# Side-chain replacements in a minibinder against TusB

The target was the archaeal sulfurtransferase complex subunit TusB.

Target sequence: MKTILFLNKLDPQAISLAEALREKGEEVDAVLIQDAVYLALRGGRYSADVERAVENGVRFYLLENDVEKRGIRHKLTADPELVDYDALVELLLREDRRVLNL

Starting binder sequence: MEIILSHGDRTYKMVLPRLNKDELVFEIYRPNGEVWKRFVLSLGSDDGEEEDPEAYMERVQDAMRLFMKMFKRLVEIVEEEAAAQ

Predicted structure:
Amino acid sequence: MKTILFLNKLDPQAISLAEALREKGEEVDAVLIQDAVYLALRGGRYSADVERAVENGVRFYLLENDVEKRGIRHKLTADPELVDYDALVELLLREDRRVLNL
Amino acid sequence: MEIILSHGDRTYKMVLPRLNKDELVFEIYRPNGEVWKRFVLSLGSDDGEEEDPEAYMERVQDAMRLFMKMFKRLVEIVEEEAAAQ
Repeated sequence: MKTILFLNKLDPQAISLAEALREKGEEVDAVLIQDAVYLALRGGRYSADVERAVENGVRFYLLENDVEKRGIRHKLTADPELVDYDALVELLLREDRRVLNL
Repeated sequence: MEIILSHGDRTYKMVLPRLNKDELVFEIYRPNGEVWKRFVLSLGSDDGEEEDPEAYMERVQDAMRLFMKMFKRLVEIVEEEAAAQ
């Protein structure tokens, strides 16, 4: 199973879900927009959790526009992939992935 | 309101984003009526904080921008599938 976790709120439970899906052998892409990009803030409350999730195979995609608007582009942990709107839409509309909303 | 995207026998139905309890819900349906993709974007504040009208409107604007980009991409997908026949 290939799963996208899509969220626009700062919700750390998404990290726990992503790791649980990885334990079941799923491919997991965590796609963060709006305030959810703060999950990856280096030194932030959830940075250790994000780092652990990346070690467990979760891939993080953050909307570049939201990262830039919040001034945190150079403050992100775990080297997440930054995507523009066109790349985000391409990712979200892939046939082979289900989208879970949190 | 619904937008029907079709070319030949290929049809997808997009439902314009609808407001549901401080959430914008956007759905795309396959020709057989099954939901293909569903996206939910929260507009409300976490933790019961006061709603800032400017922040609320920015979240709406960002969501509508995403919807318009999805619509444009879906039109391209329908055209590509038709051309592949």

All structures and effects on binding were computed, and none was tested experimentally.

## Round 1: L41F/S42G/D46W/R73I

Following L41F/S42G/D46W/R73I, predicted binding to the target was reduced. The binder's Asp46, in a loop, and Arg73, on its helix, had formed salt bridges with target Lys9 and Glu90, respectively. Their uncharged replacements offered only packing. On the binder's fourth strand, Phe41 and Gly42 gave up packing and a backbone hydrogen bond with target Asn8. Any of these losses could have contributed, and the starting design remained the parent sequence.

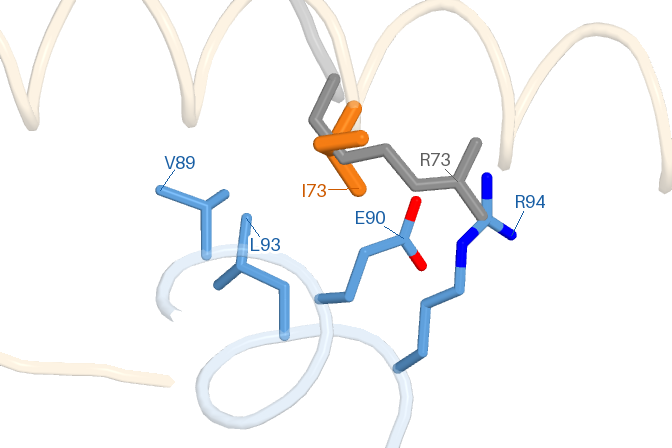
R73I beside target Val89, Glu90, Leu93 and Arg94, with the old side chain gray, the new one orange and target residues blue. The close-ups each come from a single predicted structure, whose polar contacts are dashed; the text counts only contacts that most of the models share.

## Round 2: T11S/F26I/V40I/V75K

The T11S/F26I/V40I/V75K variant showed better predicted binding and became the parent sequence. Of these binder positions, only 40 consistently touched the target. Like valine, isoleucine suits a strand, and it kept both the packing and the backbone hydrogen bond with target Asn101. Elsewhere, binder Leu66 shifted from target Leu88 to Phe6, and binder Arg59 drew back from target Gln34. These changes did not clearly explain the gain.

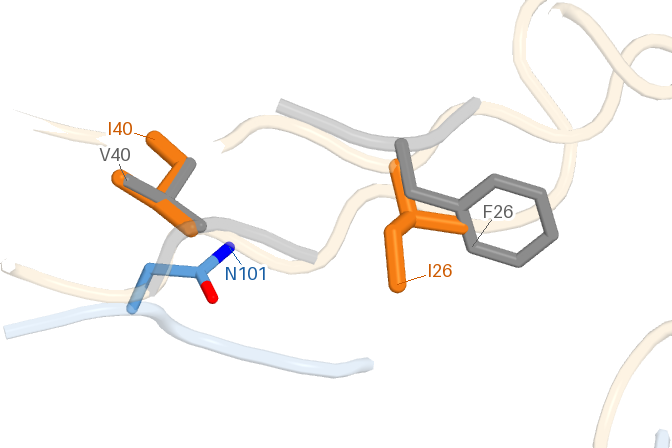
V40I and F26I, shown with target Asn101.

## Round 3: W36F/M70L

The next change modeled was W36F/M70L, and it appeared to enhance binding. On the binder's fourth strand, Phe36 lost tryptophan's hydrogen bond to target Glu95 but still lay against that residue and Leu93. On the helix, Leu70 kept methionine's contacts with target Val89 and Leu92 and also reached Leu93. Branched leucine may have fitted this hydrophobic patch better, although neither replacement was tested alone. Both were carried forward.

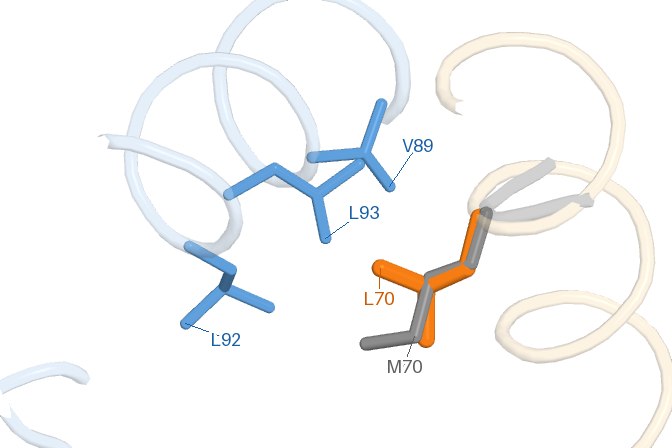
M70L with target Val89, Leu92 and Leu93.

## Round 4: R38Q/E49S/R65K/A82E

Per the model, R38Q/E49S/R65K/A82E probably left recognition of the target intact. Binder residue 38 bonded to target Asn101 through its backbone, which glutamine could do as well as arginine. Binder Lys65 preserved the packing against target Tyr85, while positions 49 and 82 made no lasting contact. The salt bridge from binder Asp46 to target Lys9 disappeared without evident cost. The parent sequence was kept.

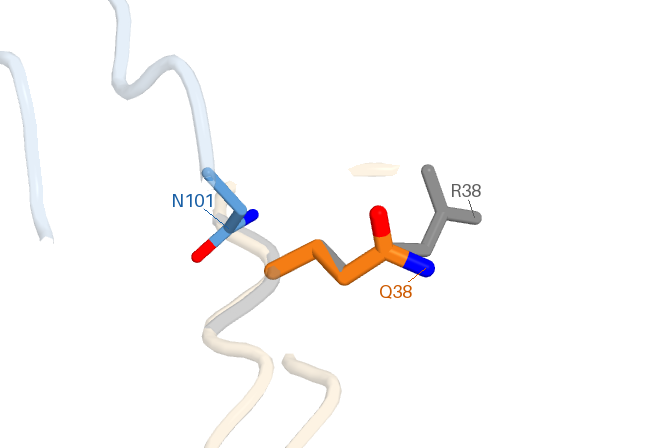
R38Q beside target Asn101.

## Round 5: R38Q/D46S

With R38Q/D46S in place, the binder was predicted to bind about as before. Its Gln38 again held the backbone bond to target Asn101, while Ser46 removed the charge that had paired with target Lys9. That loop salt bridge therefore seemed dispensable, as ion pairs on flexible surfaces often are. Neither replacement was retained.

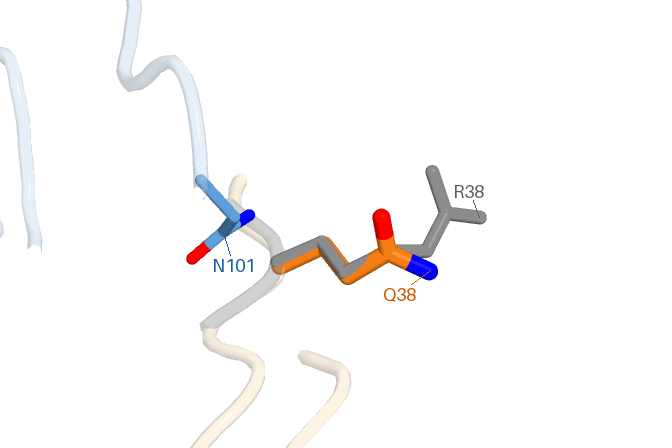
The R38Q replacement and target Asn101.

## Round 6: R59L/D62L/R65V/R73I

Following R59L/D62L/R65V/R73I, predicted binding was greatly reduced, and the parent sequence stayed. Four charged residues on the binder's helix had become hydrophobic. New packing appeared, including binder Leu62 against target Phe6 and Tyr85, but the salt bridges from binder Asp62 to target Lys69 and from binder Arg73 to target Glu90 vanished. The shorter Ile73 only grazed target Leu93. Added nonpolar surface apparently could not make up for what the charged side chains had supplied.

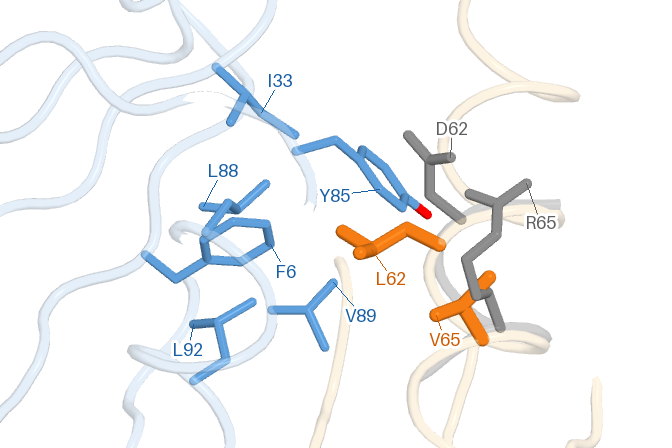
D62L and R65V, with the old binder laid onto the new pose, near target Phe6, Tyr85 and Val89.

## Round 7: Y12E/F36L/R38L/A63M

The Y12E/F36L/R38L/A63M variant showed much poorer predicted binding and was set aside. Binder Leu36 no longer reached target Leu93 as the aromatic ring had, and binder Leu70 slipped off target Leu92. The binder's Glu12 lost tyrosine's faint contact with target Glu95, whereas its Leu38 kept the backbone bond and its Met63 remained peripheral. Thinner hydrophobic packing may have mattered, but the contact changes were modest for so large a drop.

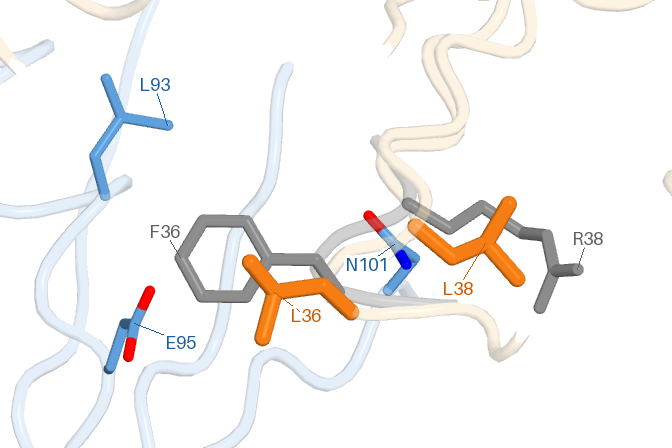
F36L and R38L with target Leu93, Glu95 and Asn101.

## Round 8: I28V/R30F/R59A/R73M

Modeled here was I28V/R30F/R59A/R73M, which appeared to impair binding severely. In a binder loop, Phe30 abandoned arginine's salt bridge with target Glu95. Binder Met73 still covered target Val89 and Leu93 but had no charge to offer Glu90. Since binder positions 28 and 59 had made only marginal contact, leaving both glutamates without their arginines was a plausible cause. The parent sequence was unchanged.

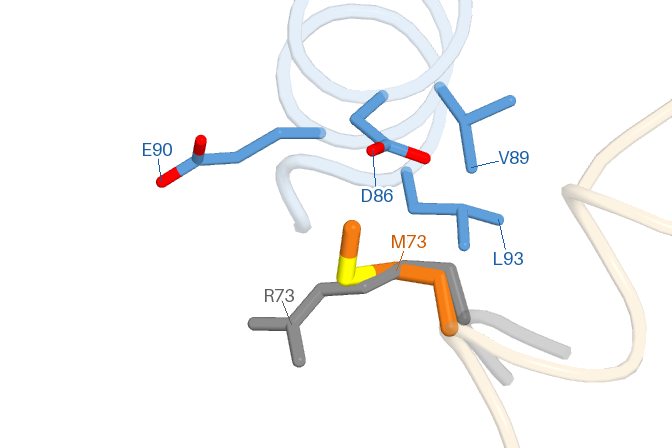
R73M among target Asp86, Val89, Glu90 and Leu93.

## Round 9: F39W/A63S

According to the model, F39W/A63S probably left recognition about the same. On the binder's fourth strand, the bulkier Trp39 stayed against target Phe6 and Leu92 but lost Val99. On the helix, Ser63 added a hydrogen bond to target Gln34. Other polar contacts came and went, including the loss of binder Lys69's salt bridge with target Asp86. Gains and losses may have balanced, and the pair was not kept.

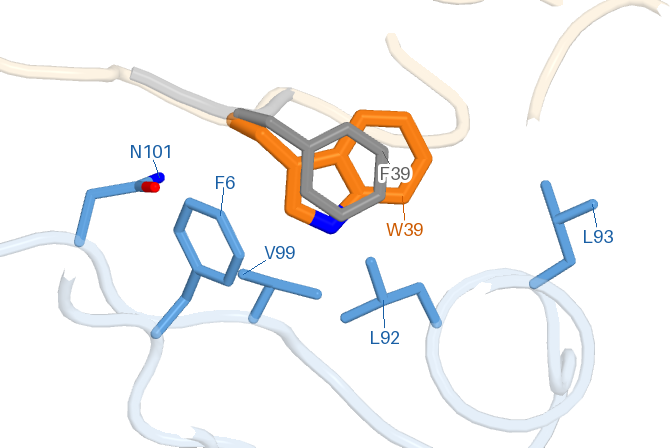
F39W with target Phe6, Leu92, Leu93, Val99 and Asn101.

## Round 10: R30N/K37F/A63Q/L66I

Once R30N/K37F/A63Q/L66I was introduced, the binder was predicted to bind far more loosely, and the variant was dropped. It could not be placed reliably on the target, so its contacts were unknown. In the parent sequence, Lys37 had donated hydrogen bonds to the backbone of target Leu92, Arg94 and Arg97, which a phenyl ring cannot do. Losing these along with binder Arg30's charge may have been responsible, though the helix replacements at 63 and 66 could not be excluded.

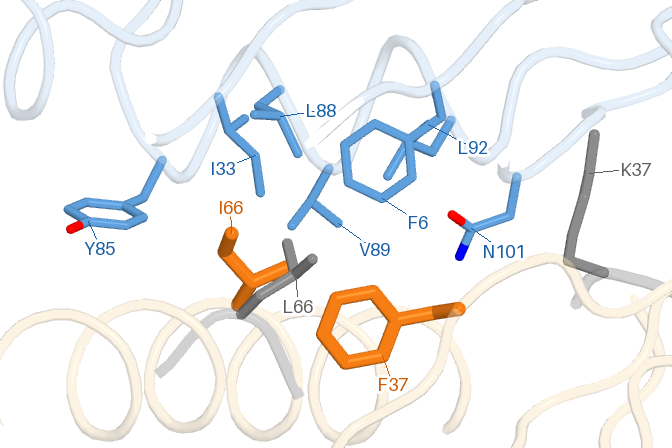
L66I and K37F with target residues including Phe6, Tyr85 and Leu92.

## Round 11: I40F/S42N/E58M/R65Y

Following I40F/S42N/E58M/R65Y, computed binding was essentially unaltered, so the parent sequence stood. Binder Phe40 and Asn42 preserved the backbone hydrogen bonds to target Asn101 and Asn8, illustrating how main-chain bonds can survive side-chain changes. Binder Tyr65 rested on target Tyr85 as arginine had. Binder Met58 gave up glutamate's salt bridge with target Lys69 at no apparent net cost.

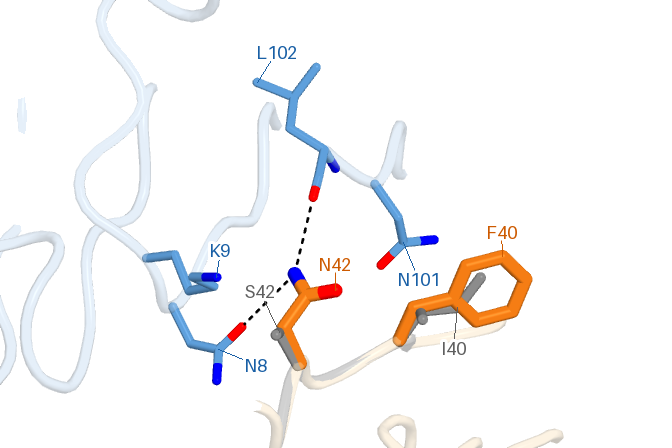
I40F and S42N with target Asn8, Lys9, Asn101 and Leu102.

## Round 12: R30K/I40T/S42R/D62Q

The R30K/I40T/S42R/D62Q variant showed poorer modeled binding and was discarded. Binder Gln62 relieved aspartate's charge repulsion with target Asp66 and hydrogen-bonded to target Gln34, Asp66 and Tyr85, but forfeited the salt bridge to target Lys69. Binder Lys30, although positive, did not hold target Glu95, suggesting that arginine's reach or shape mattered. Target Asn101 also lost packing from binder residue 40 and the backbone bond from residue 38. Together these losses may have outweighed the new bonds.

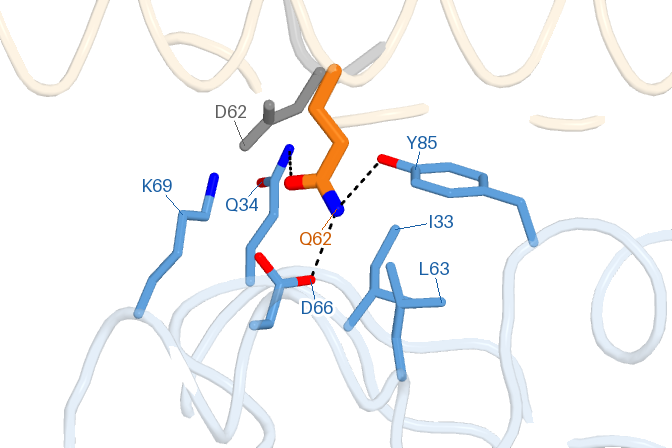
D62Q near target Gln34, Asp66, Lys69 and Tyr85.

## Round 13: D46E/K69N/R73D/L74A

When D46E/K69N/R73D/L74A was modeled, it appeared to impair binding sharply. Binder Asp73 lost arginine's packing and its salt bridge to target Glu90, and brought a negative charge near target Asp86, which binder Asn69 no longer paired with. The binder's Glu46 only brushed target Lys9, and its Ala74 lost a slight contact with target Leu93. Charge reversal opposite an acidic helix seemed the likeliest problem. The parent sequence was retained.

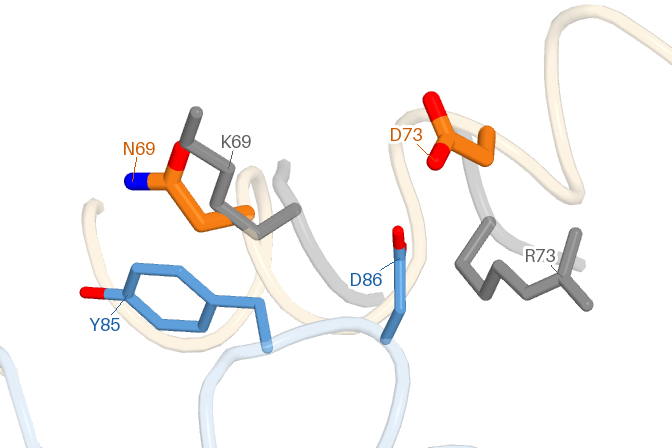
R73D and K69N near target Tyr85 and Asp86, with the old binder superimposed on the new pose.

## Round 14: A63P/L70I

Per the model, A63P/L70I probably impaired recognition of the target, and neither replacement was kept. Binder Ile70, branching closer to the backbone than leucine, held target Val89 and Leu93 but missed Leu92. Binder Pro63 made as little contact with target Gln34 as alanine had. Proline lacks the amide hydrogen that a helix uses, however, so strain within the binder was also a possible cause.

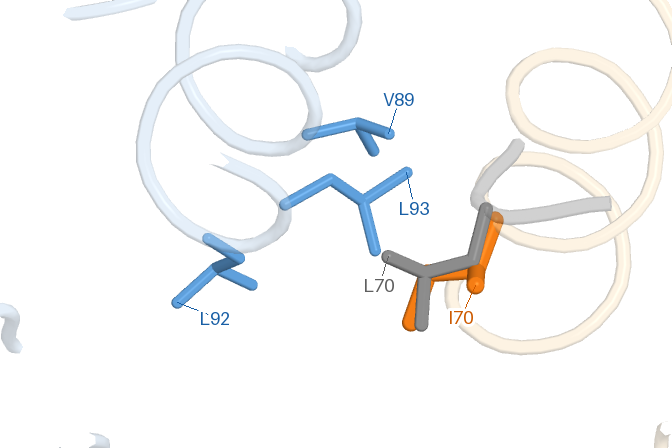
L70I with target Val89, Leu92 and Leu93.

## Round 15: P17A/R38Q/R65T/K69A

With P17A/R38Q/R65T/K69A in place, the binder was predicted to bind more tightly, and this variant became the parent sequence. Its smaller Thr65 and Ala69 still met target Tyr85, and its Lys72 took over the salt bridge to target Asp86 from position 69. Binder Gln38 kept its backbone bond and had seemed neutral earlier. Ala17 made no steady target contact, though removing proline may have steadied the binder's second strand. No single replacement could be credited.

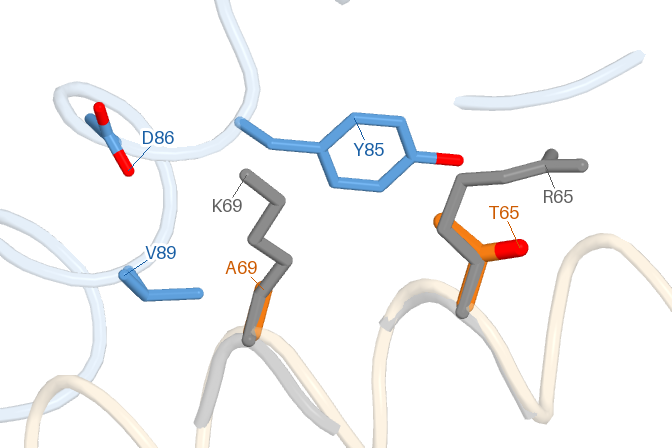
K69A and R65T with target Tyr85, Asp86 and Val89.

## Round 16: R30N/K37D/T65M/R73M

Following R30N/K37D/T65M/R73M, predicted binding was greatly reduced, and the parent sequence stayed. Binder Asp37 could not donate lysine's hydrogen bonds to the target backbone, and binder Asn30 and Met73 lost the salt bridges to target Glu95 and Glu90. The binder's Phe36 also came away, while its Met65 stayed on target Tyr85. New salt bridges elsewhere, to target Asp35 and Arg94, apparently did not compensate.

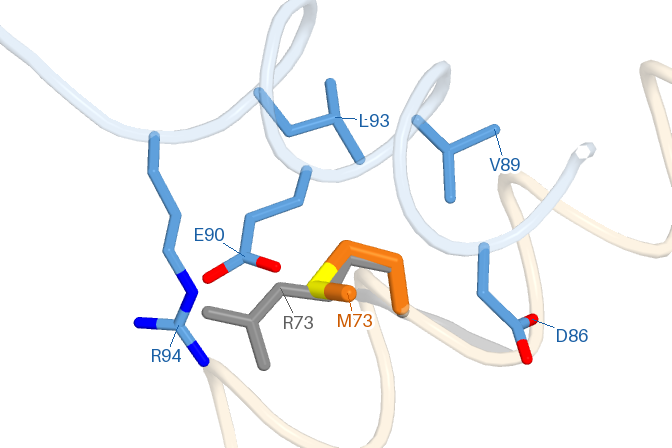
R73M with target Asp86, Val89, Glu90, Leu93 and Arg94.

## The resulting design

The best design combined T11S/F26I/V40I/V75K, W36F/M70L and P17A/R38Q/R65T/K69A. It was predicted to bind far better than the starting design, with a confidently modeled interface.

Final binder sequence: MEIILSHGDRSYKMVLARLNKDELVIEIYRPNGEVFKQFILSLGSDDGEEEDPEAYMERVQDAMTLFMALFKRLKEIVEEEAAAQ

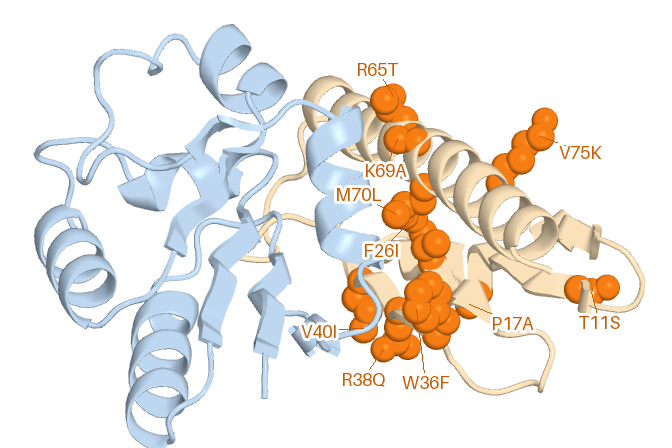
The final complex, with the target pale blue, the binder pale orange and side chains that differ from the start as orange spheres.

## What the predictions favored against TusB

The predictions favored a binder strand whose backbone bonded to target Asn101 from positions 38 and 40 and to target Asn8 from position 42, with some freedom in those side chains. Binder Phe39, Leu41 and Leu66 gathered around target Phe6, while binder Phe36 and Leu70 together covered the patch at target Val89 and Leu93. Aromatic residues at 36 and 39 and leucine at 70 fared well, and small side chains at 65 and 69 sufficed against target Tyr85.

Around this hydrophobic center, the models favored three positive binder residues: Arg30 for target Glu95, Lys37 for the backbone of target Leu92, Arg94 and Arg97, and Arg73 for target Glu90 and its nonpolar neighbors. Every variant that replaced one of them had weaker predicted binding, although other replacements always came along. Salt bridges from binder positions 46, 58 and 69 seemed more expendable.

The predictions argued against trading the three positive residues for neutral or acidic ones, making the helix's charged contacts broadly hydrophobic, and, more tentatively, placing proline within that helix.